# Antibody Fv variants against a Halomonas STAS domain-containing protein

Target, a STAS domain-containing protein from Halomonas: MSTLLDRPNVSLAEQPDGLVVSGDLSMNAAADVAAAGVSWLRTTRATSVQFDFSGVDGASSAALSVMFEWLRASQVRQLPVSAIVLSPPLQRLATLAELEPLIAQHSPVQ

Starting Fv: VH: QVQLVQSGAEVKKPGASVKVSCKAFGYTFTYYAIHWVRQAPGQGLEWVGWINTNSGDTNYAQKFQGRVTMTRDTSISTAYMELSRLRSDDTAVYYCARFSVITRNFGIWGQGTMVTVSS VL: DIQMTQSPSSVSASVGDRVTIACRASESIIYQLNWYQQRPGKAPQLLIYADGLLASGVPSRFSGSGSGTDFTLTINSLQPEDFATYYCQQSYRVPFTFGGGTKLEIK

Folding the sequences together gives this model.
Amino acid sequence: MSTLLDRPNVSLAEQPDGLVVSGDLSMNAAADVAAAGVSWLRTTRATSVQFDFSGVDGASSAALSVMFEWLRASQVRQLPVSAIVLSPPLQRLATLAELEPLIAQHSPVQ
Amino acid sequence: QVQLVQSGAEVKKPGASVKVSCKAFGYTFTYYAIHWVRQAPGQGLEWVGWINTNSGDTNYAQKFQGRVTMTRDTSISTAYMELSRLRSDDTAVYYCARFSVITRNFGIWGQGTMVTVSS
Amino acid sequence: DIQMTQSPSSVSASVGDRVTIACRASESIIYQLNWYQQRPGKAPQLLIYADGLLASGVPSRFSGSGSGTDFTLTINSLQPEDFATYYCQQSYRVPFTFGGGTKLEIK
């Protein structure tokens, strides 16, 4: 697992087939994390990808925004997204925001 | 209360078809896919396929391709599974289950519908 | 297709015992391993998801562990209501597949 972005409170790492976010994903860090992940998605040779937000602290709309940026980037590249893993706080936020249909729309595997 | 309620037991002869219904209560039906899982007597769980309740798109396990049709009627929040050209080894309890893309599991199951195929 | 191999197929135990059930996936399924409990004559019920997160209302005597290809369900201090069949299941890629089940019987 290689680090793509390291900030005081949050990190982004790559795996052969995915991206892993850990820490406190604030609004300012979210733009940097989103952009780094989009850059990786543009050039990856993976044939399918996963997004792991299980290590994200707290319930942040910024983290969900990063997720949608990556879903969009994957769709442009026609990369199947096999899984999106949300931490329990993010699962609760996504449920409250009624994001079930939006996530389902952008994931080619249901 | 979130729940899935299925149609009653069916007895069929080989070569017939069966259509099982699954009515959703307590949530927005078009937000969650419905999957179908069957269980032959004394056996394990076998995935049959799923339907996107919003778009109507389907995905079927290979062994059921050409024999299964999944549909839904969003006006009554009901999903259907039809299995044709029934054989005795299709005898099973058929479950519908709601899938969440957020948590990626089957948190809500119907009570099951026994389909018996016998001469 | 991803094959799920579950062991043992059955186990006999007493109330108060600790029971461990194993599940192996034929390929890595990162955070997409679920466990279900099925009591006789009933539908399966979600027990554990995302390799180890407890579903709502599930007692803390149940725990899930493992990652990648090798997973374990542990039941500490077995209760009378825990005598059921347990299934692991992957939600990584369709077709979603289940382990063969483990029947937990009272000794």

The site spanned the target's helical stretch from Pro88 to Gln105, strand residues including Gln50, Ala83 and Val85, and the tail from Pro108 to Gln110. In the starting design, CDR-H3 lay against target Gln91, Ala94, Glu100, Ile103 and Ala104, CDR-H1 met Glu100 and Pro101, and VL covered the strands and Pro88. Numbering is sequential along each chain and follows no antibody scheme. Every structure and binding verdict here came from computation, not measurement.

## 1. VH N54Y

VH N54Y yielded a candidate predicted to grip the target more firmly than the starting design. Asn54, in CDR-H2, had made no steady contact, whereas tyrosine rested against target Gln105, probably because the larger ring could span the gap. Although VL Tyr92 lost its hydrogen bond to target Gln50, this candidate became the parent sequence.

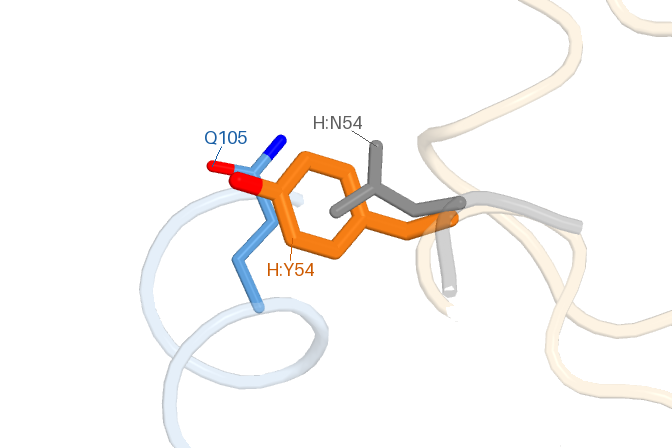
VH N54Y beside target Gln105, with the old binder laid onto the new pose, the old side chain gray, the new one orange and the target blue. Dashes in these pictures mark polar contacts in a single prediction; the text goes by what most predictions agree on, which may be fewer bonds.

## 2. VH Y31D + S100D + V101I + I102V

Under VH Y31D + S100D + V101I + I102V, predicted binding was far worse. No reliable pose emerged, and the parent sequence stood. In the parent, VH Ser100 and the Val101 backbone both hydrogen-bonded to target Glu100, with VH Ile102 packed alongside and Tyr31 against target Pro101. An aspartate facing Glu100 may have been repelled, but no substitution could be singled out.

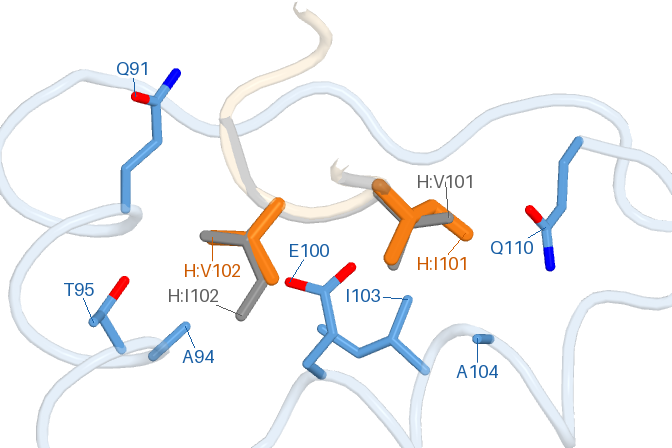
VH V101I + I102V laid onto the earlier pose, among target Gln91, Ala94, Glu100, Ile103 and Ala104.

## 3. VH Y31N

The VH Y31N variant showed essentially unchanged predicted binding and was not kept. Asparagine lay against target Pro101 as tyrosine had, suggesting that this CDR-H1 contact did not need an aromatic ring.

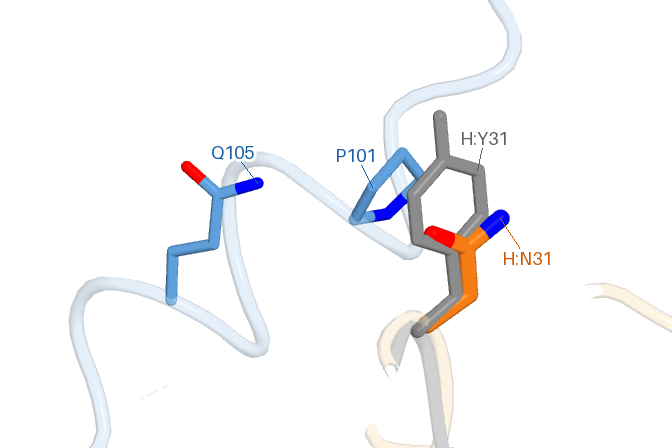
VH Y31N with target Pro101 and Gln105.

## 4. VH Y32D

The VH Y32D variant, modelled with the target, was seemingly a far weaker binder and was dropped. Tyr32 had leaned on target Glu100, and the variant could not be placed with confidence. Losing the ring's packing, bringing a negative charge near the glutamate, or both could explain the result.

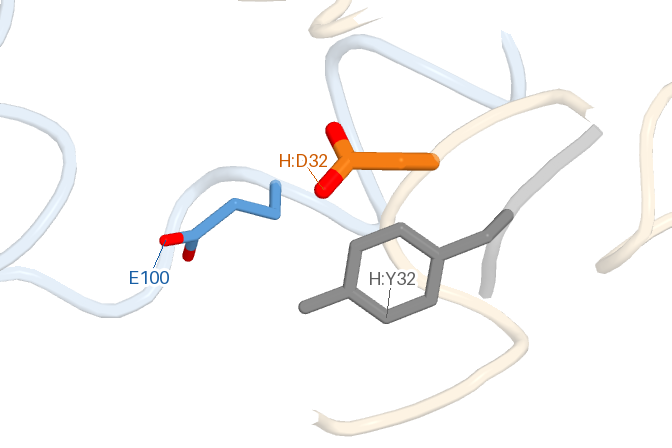
VH Y32D with target Glu100.

## 5. VL Y92R

In the calculations, VL Y92R appeared to boost binding, and it entered the parent sequence. The CDR-L3 tyrosine had only grazed target Gln50, whereas the arginine hydrogen-bonded to it through its own backbone. The side chain's role may therefore have been indirect, perhaps letting the loop settle differently.

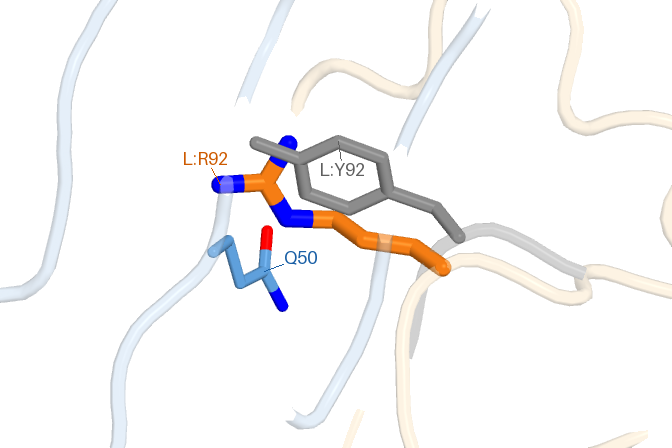
VL Y92R with target Gln50.

## 6. VH Y31D

Relative to the parent sequence, VH Y31D made a roughly equivalent predicted binder and was set aside. Contact with target Pro101 persisted. A negative charge was thus tolerated at VH position 31, unlike at its neighbour, which faced target Glu100.

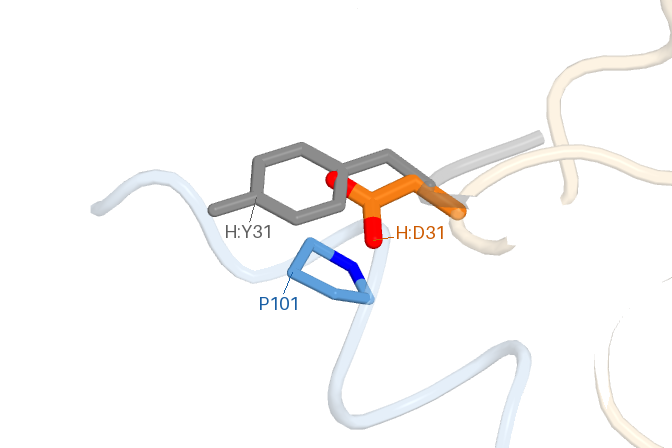
VH Y31D with target Pro101.

## 7. VH T103F

VH T103F yielded a candidate expected to hold the target far less firmly than the parent sequence, and it was discarded. Thr103, in CDR-H3, had just brushed target Gln91, and phenylalanine made fuller contact with it. The contacts did not explain the loss, though a bulky ring might have disturbed the loop's shape.

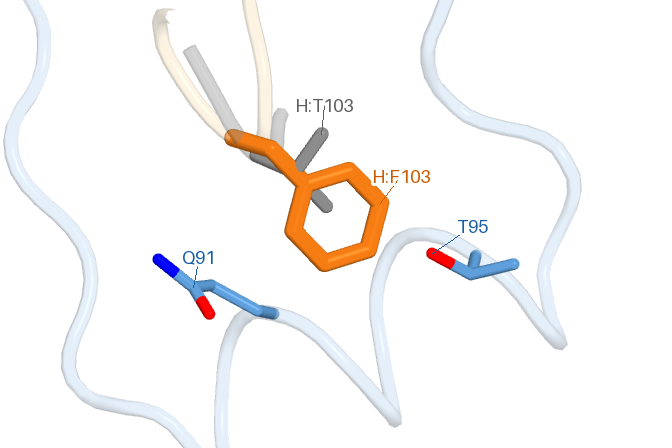
VH T103F with target Gln91 and Thr95.

## 8. VL V94L

Under VL V94L, computed binding was essentially unaffected, and valine stayed. Neither residue made a lasting target contact from this CDR-L3 position, so the extra carbon apparently had nothing to engage.

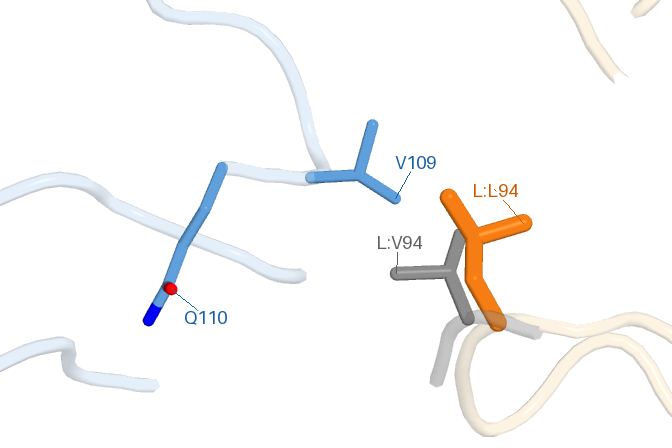
VL V94L with target Val109 and Gln110.

## 9. VH Y31H

The VH Y31H variant showed about the same modelled binding as the parent sequence, which was retained. Histidine sat against target Pro101, as tyrosine, asparagine and aspartate had. That contact seemed indifferent to these differences in size and charge.

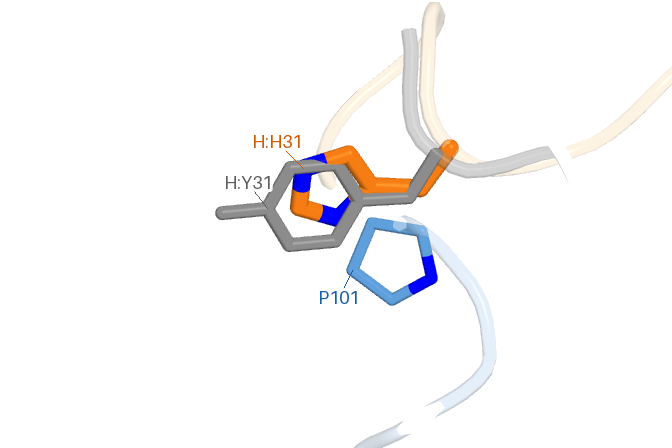
VH Y31H with target Pro101.

## 10. VH Y31D + A33G + VL L53E + F96R

Modelled in complex with the target, the VH Y31D + A33G + VL L53E + F96R variant was seemingly a stronger binder. All four substitutions passed into the parent sequence.

Neither VH Ala33 nor VL Phe96 had touched the target steadily. Now the VH Gly33 backbone hydrogen-bonded to target Gln110, while VL Arg96 and the unchanged VH His35 bonded to that residue's backbone. Removing the alanine methyl may have made room for the tail, and arginine plausibly suited its backbone oxygens.

In CDR-L2, Glu53 kept leucine's contact with target Pro88 and added a salt bridge to target Arg92. VH Asp31 remained against target Pro101. Since Y31D alone had been neutral, the gain probably arose among the other three substitutions, in unknown shares.

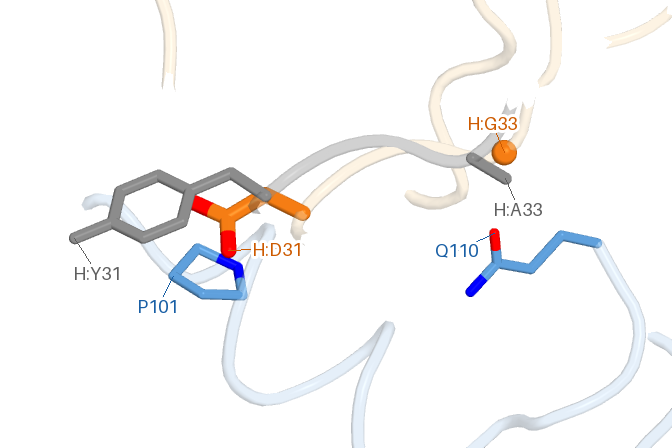
VH Y31D + A33G with target Pro101 and Gln110.

## 11. VH F99Y

By the predictions, VH F99Y appeared neutral, and it was not adopted. Either ring at this CDR-H3 position lay against target Gln110, and the added hydroxyl found no target partner. Elsewhere, VL Arg92 gained a hydrogen bond to target Gln50, while VH Trp50 lost contact with target Pro108.

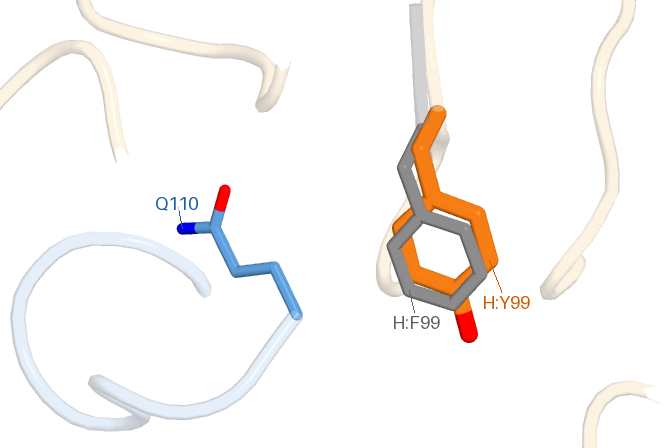
VH F99Y with target Gln110.

## 12. VH D31R + S100N + VL I30Y + R96K

Relative to the parent sequence, VH D31R + S100N + VL I30Y + R96K made a far poorer predicted binder and was rejected. VH Arg31 still met target Pro101, but VH Asn100 touched target Glu100 without serine's hydrogen bond. VL Tyr30 only skimmed target Ser54 and Val85, where isoleucine had packed against Ser54.

VL Lys96 preserved the bond to the target Gln110 backbone, yet VH Gly33 and His35 both lost their bonds to that residue. Weaker hydrogen bonding at two parts of the site was a plausible cause, though not traceable to one substitution.

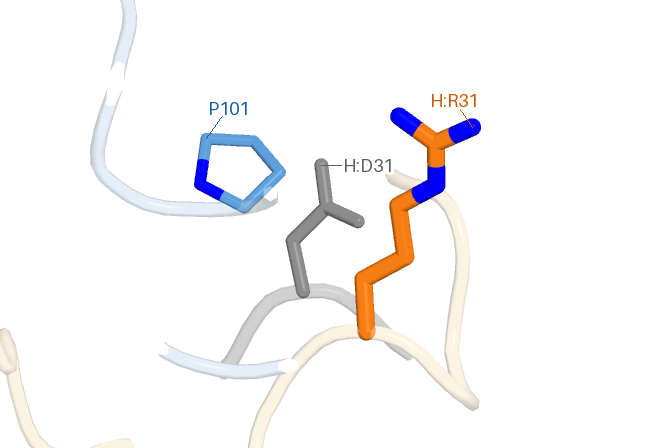
VH D31R with target Pro101.

## 13. VH D31G + Y32F + F99T + I102L

VH D31G + Y32F + F99T + I102L yielded a candidate predicted to grip far less firmly, so the parent sequence stood. The original residues had contacted target Pro101, Glu100, Gln110 and the helical patch around Ala94, respectively. With no trustworthy pose, the effects of a more flexible backbone, a missing hydroxyl, a lost ring and altered branching could not be separated.

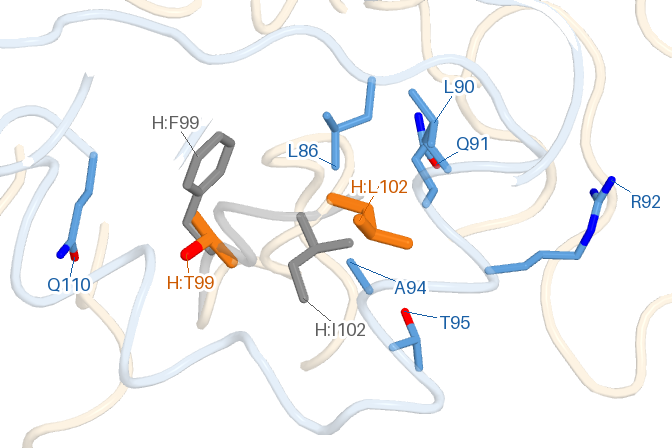
VH F99T + I102L laid onto the earlier pose, with target Leu86, Gln91, Ala94, Thr95 and Gln110.

## 14. VH W50Y

Under VH W50Y, predicted binding was about the same, and tryptophan stayed. Trp50, in CDR-H2, had covered target Pro108, Val109 and Gln110. The smaller tyrosine gave up Pro108 but hydrogen-bonded to the Gln110 backbone, and VH Asn52 also came against Gln110. These gains may have offset the lost packing.

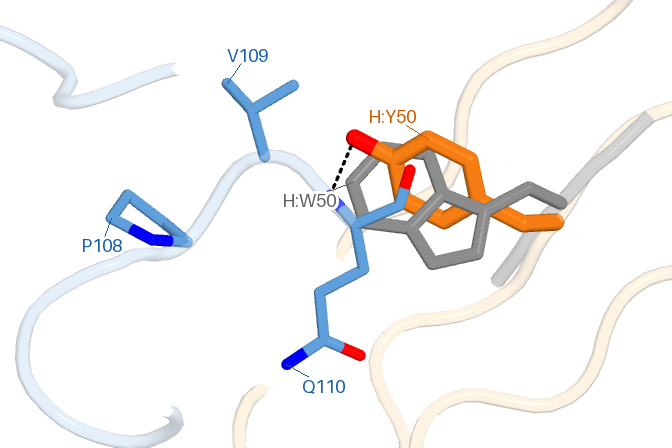
VH W50Y with target Pro108, Val109 and Gln110.

## 15. VH S100R + I102F + VL Y31F + R92A

The VH S100R + I102F + VL Y31F + R92A variant showed sharply reduced predicted binding and was dropped. Some contacts looked attractive: VH Arg100 replaced serine's hydrogen bond with a salt bridge to target Glu100, and VH Phe102 left target Gln91 but reached Met67, Leu86 and Leu99. VL Phe31 kept tyrosine's contacts.

However, VL Ala92 lost arginine's light touch on target Gln50 and Ala83, VH Asn52 lost its bond to the target Pro108 backbone, and VH Val101 parted from target Ala104. Two larger CDR-H3 residues may have displaced their neighbours, although neither was tested alone.

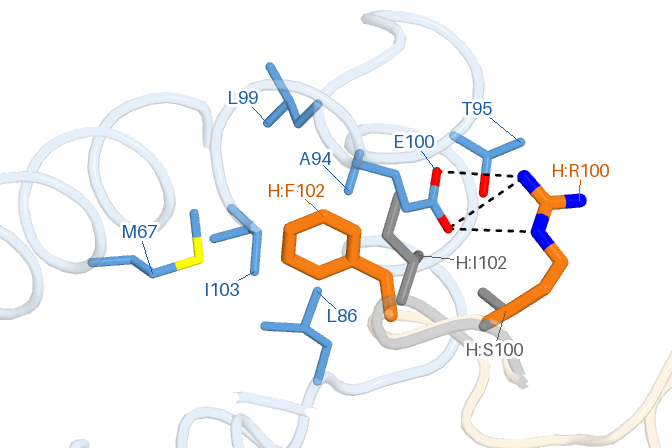
VH S100R + I102F with target Met67, Leu86, Ala94, Leu99, Glu100 and Ile103.

## 16. VH I102V

The modelled VH I102V variant was seemingly no different as a binder, and isoleucine was retained. Valine kept contact with target Gln91 and Glu100 but not Ala94 or Ile103. VL Arg92 gained a hydrogen bond to target Gln50, and VH Trp50 lost target Pro108. This tolerance suggested that I102V alone had not caused the decline in candidate 2, although the parent differed.

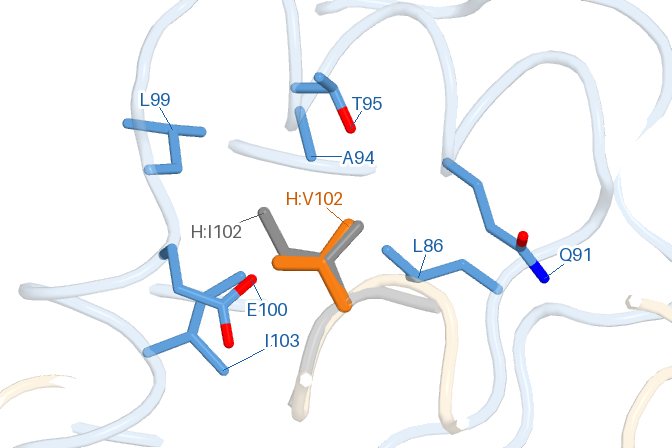
VH I102V with target Gln91, Ala94, Glu100 and Ile103.

## The top-ranked design and what the predictions favored

Candidate 10 ranked highest, with far better predicted binding than the start and a confidently modelled interface. It carried VH Y31D + A33G + N54Y and VL L53E + Y92R + F96R.

Final Fv: VH: QVQLVQSGAEVKKPGASVKVSCKAFGYTFTDYGIHWVRQAPGQGLEWVGWINTYSGDTNYAQKFQGRVTMTRDTSISTAYMELSRLRSDDTAVYYCARFSVITRNFGIWGQGTMVTVSS VL: DIQMTQSPSSVSASVGDRVTIACRASESIIYQLNWYQQRPGKAPQLLIYADGELASGVPSRFSGSGSGTDFTLTINSLQPEDFATYYCQQSRRVPRTFGGGTKLEIK

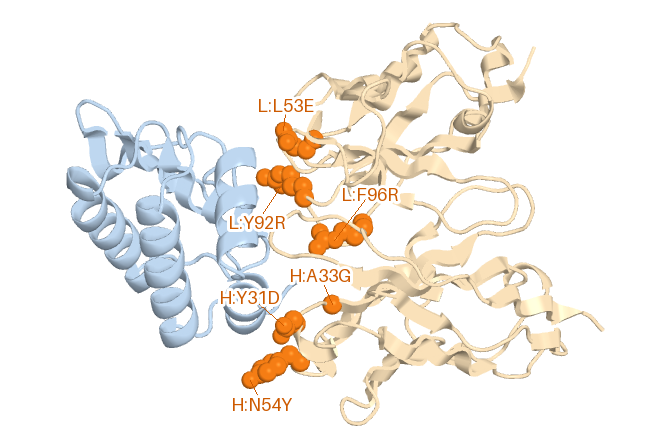
The whole final complex, with the target pale blue, the binder pale orange and side chains that differ from the start as orange spheres.

At target Glu100, the predictions favored uncharged partners: the ring of VH Tyr32, the small hydroxyl side chain of VH Ser100 and the backbone of VH Val101, with isoleucine or valine at VH 102. At the target's tail, they favored hydrogen bonds to Gln110 from VH Gly33, VH His35 and VL Arg96, flanked by aromatic residues at VH 50 and 99. Gln110 ended the modelled chain, so this arrangement might differ in a longer protein.

Around these anchors, the preferred residues were VH Tyr54 against target Gln105, arginine at VL 92 despite its inconsistent contact with target Gln50, and, as part of a combined change, VL Glu53 opposite target Arg92. VH 31 accepted varied side chains, and VL 94 took valine or leucine.

The predictions argued against aspartate at VH 32 and phenylalanine at VH 103. Every candidate that replaced VH Ser100 also fared far worse, though always alongside other substitutions. They favored keeping CDR-H3 compact, since additional contacts from bulkier residues there did not bring better predicted binding.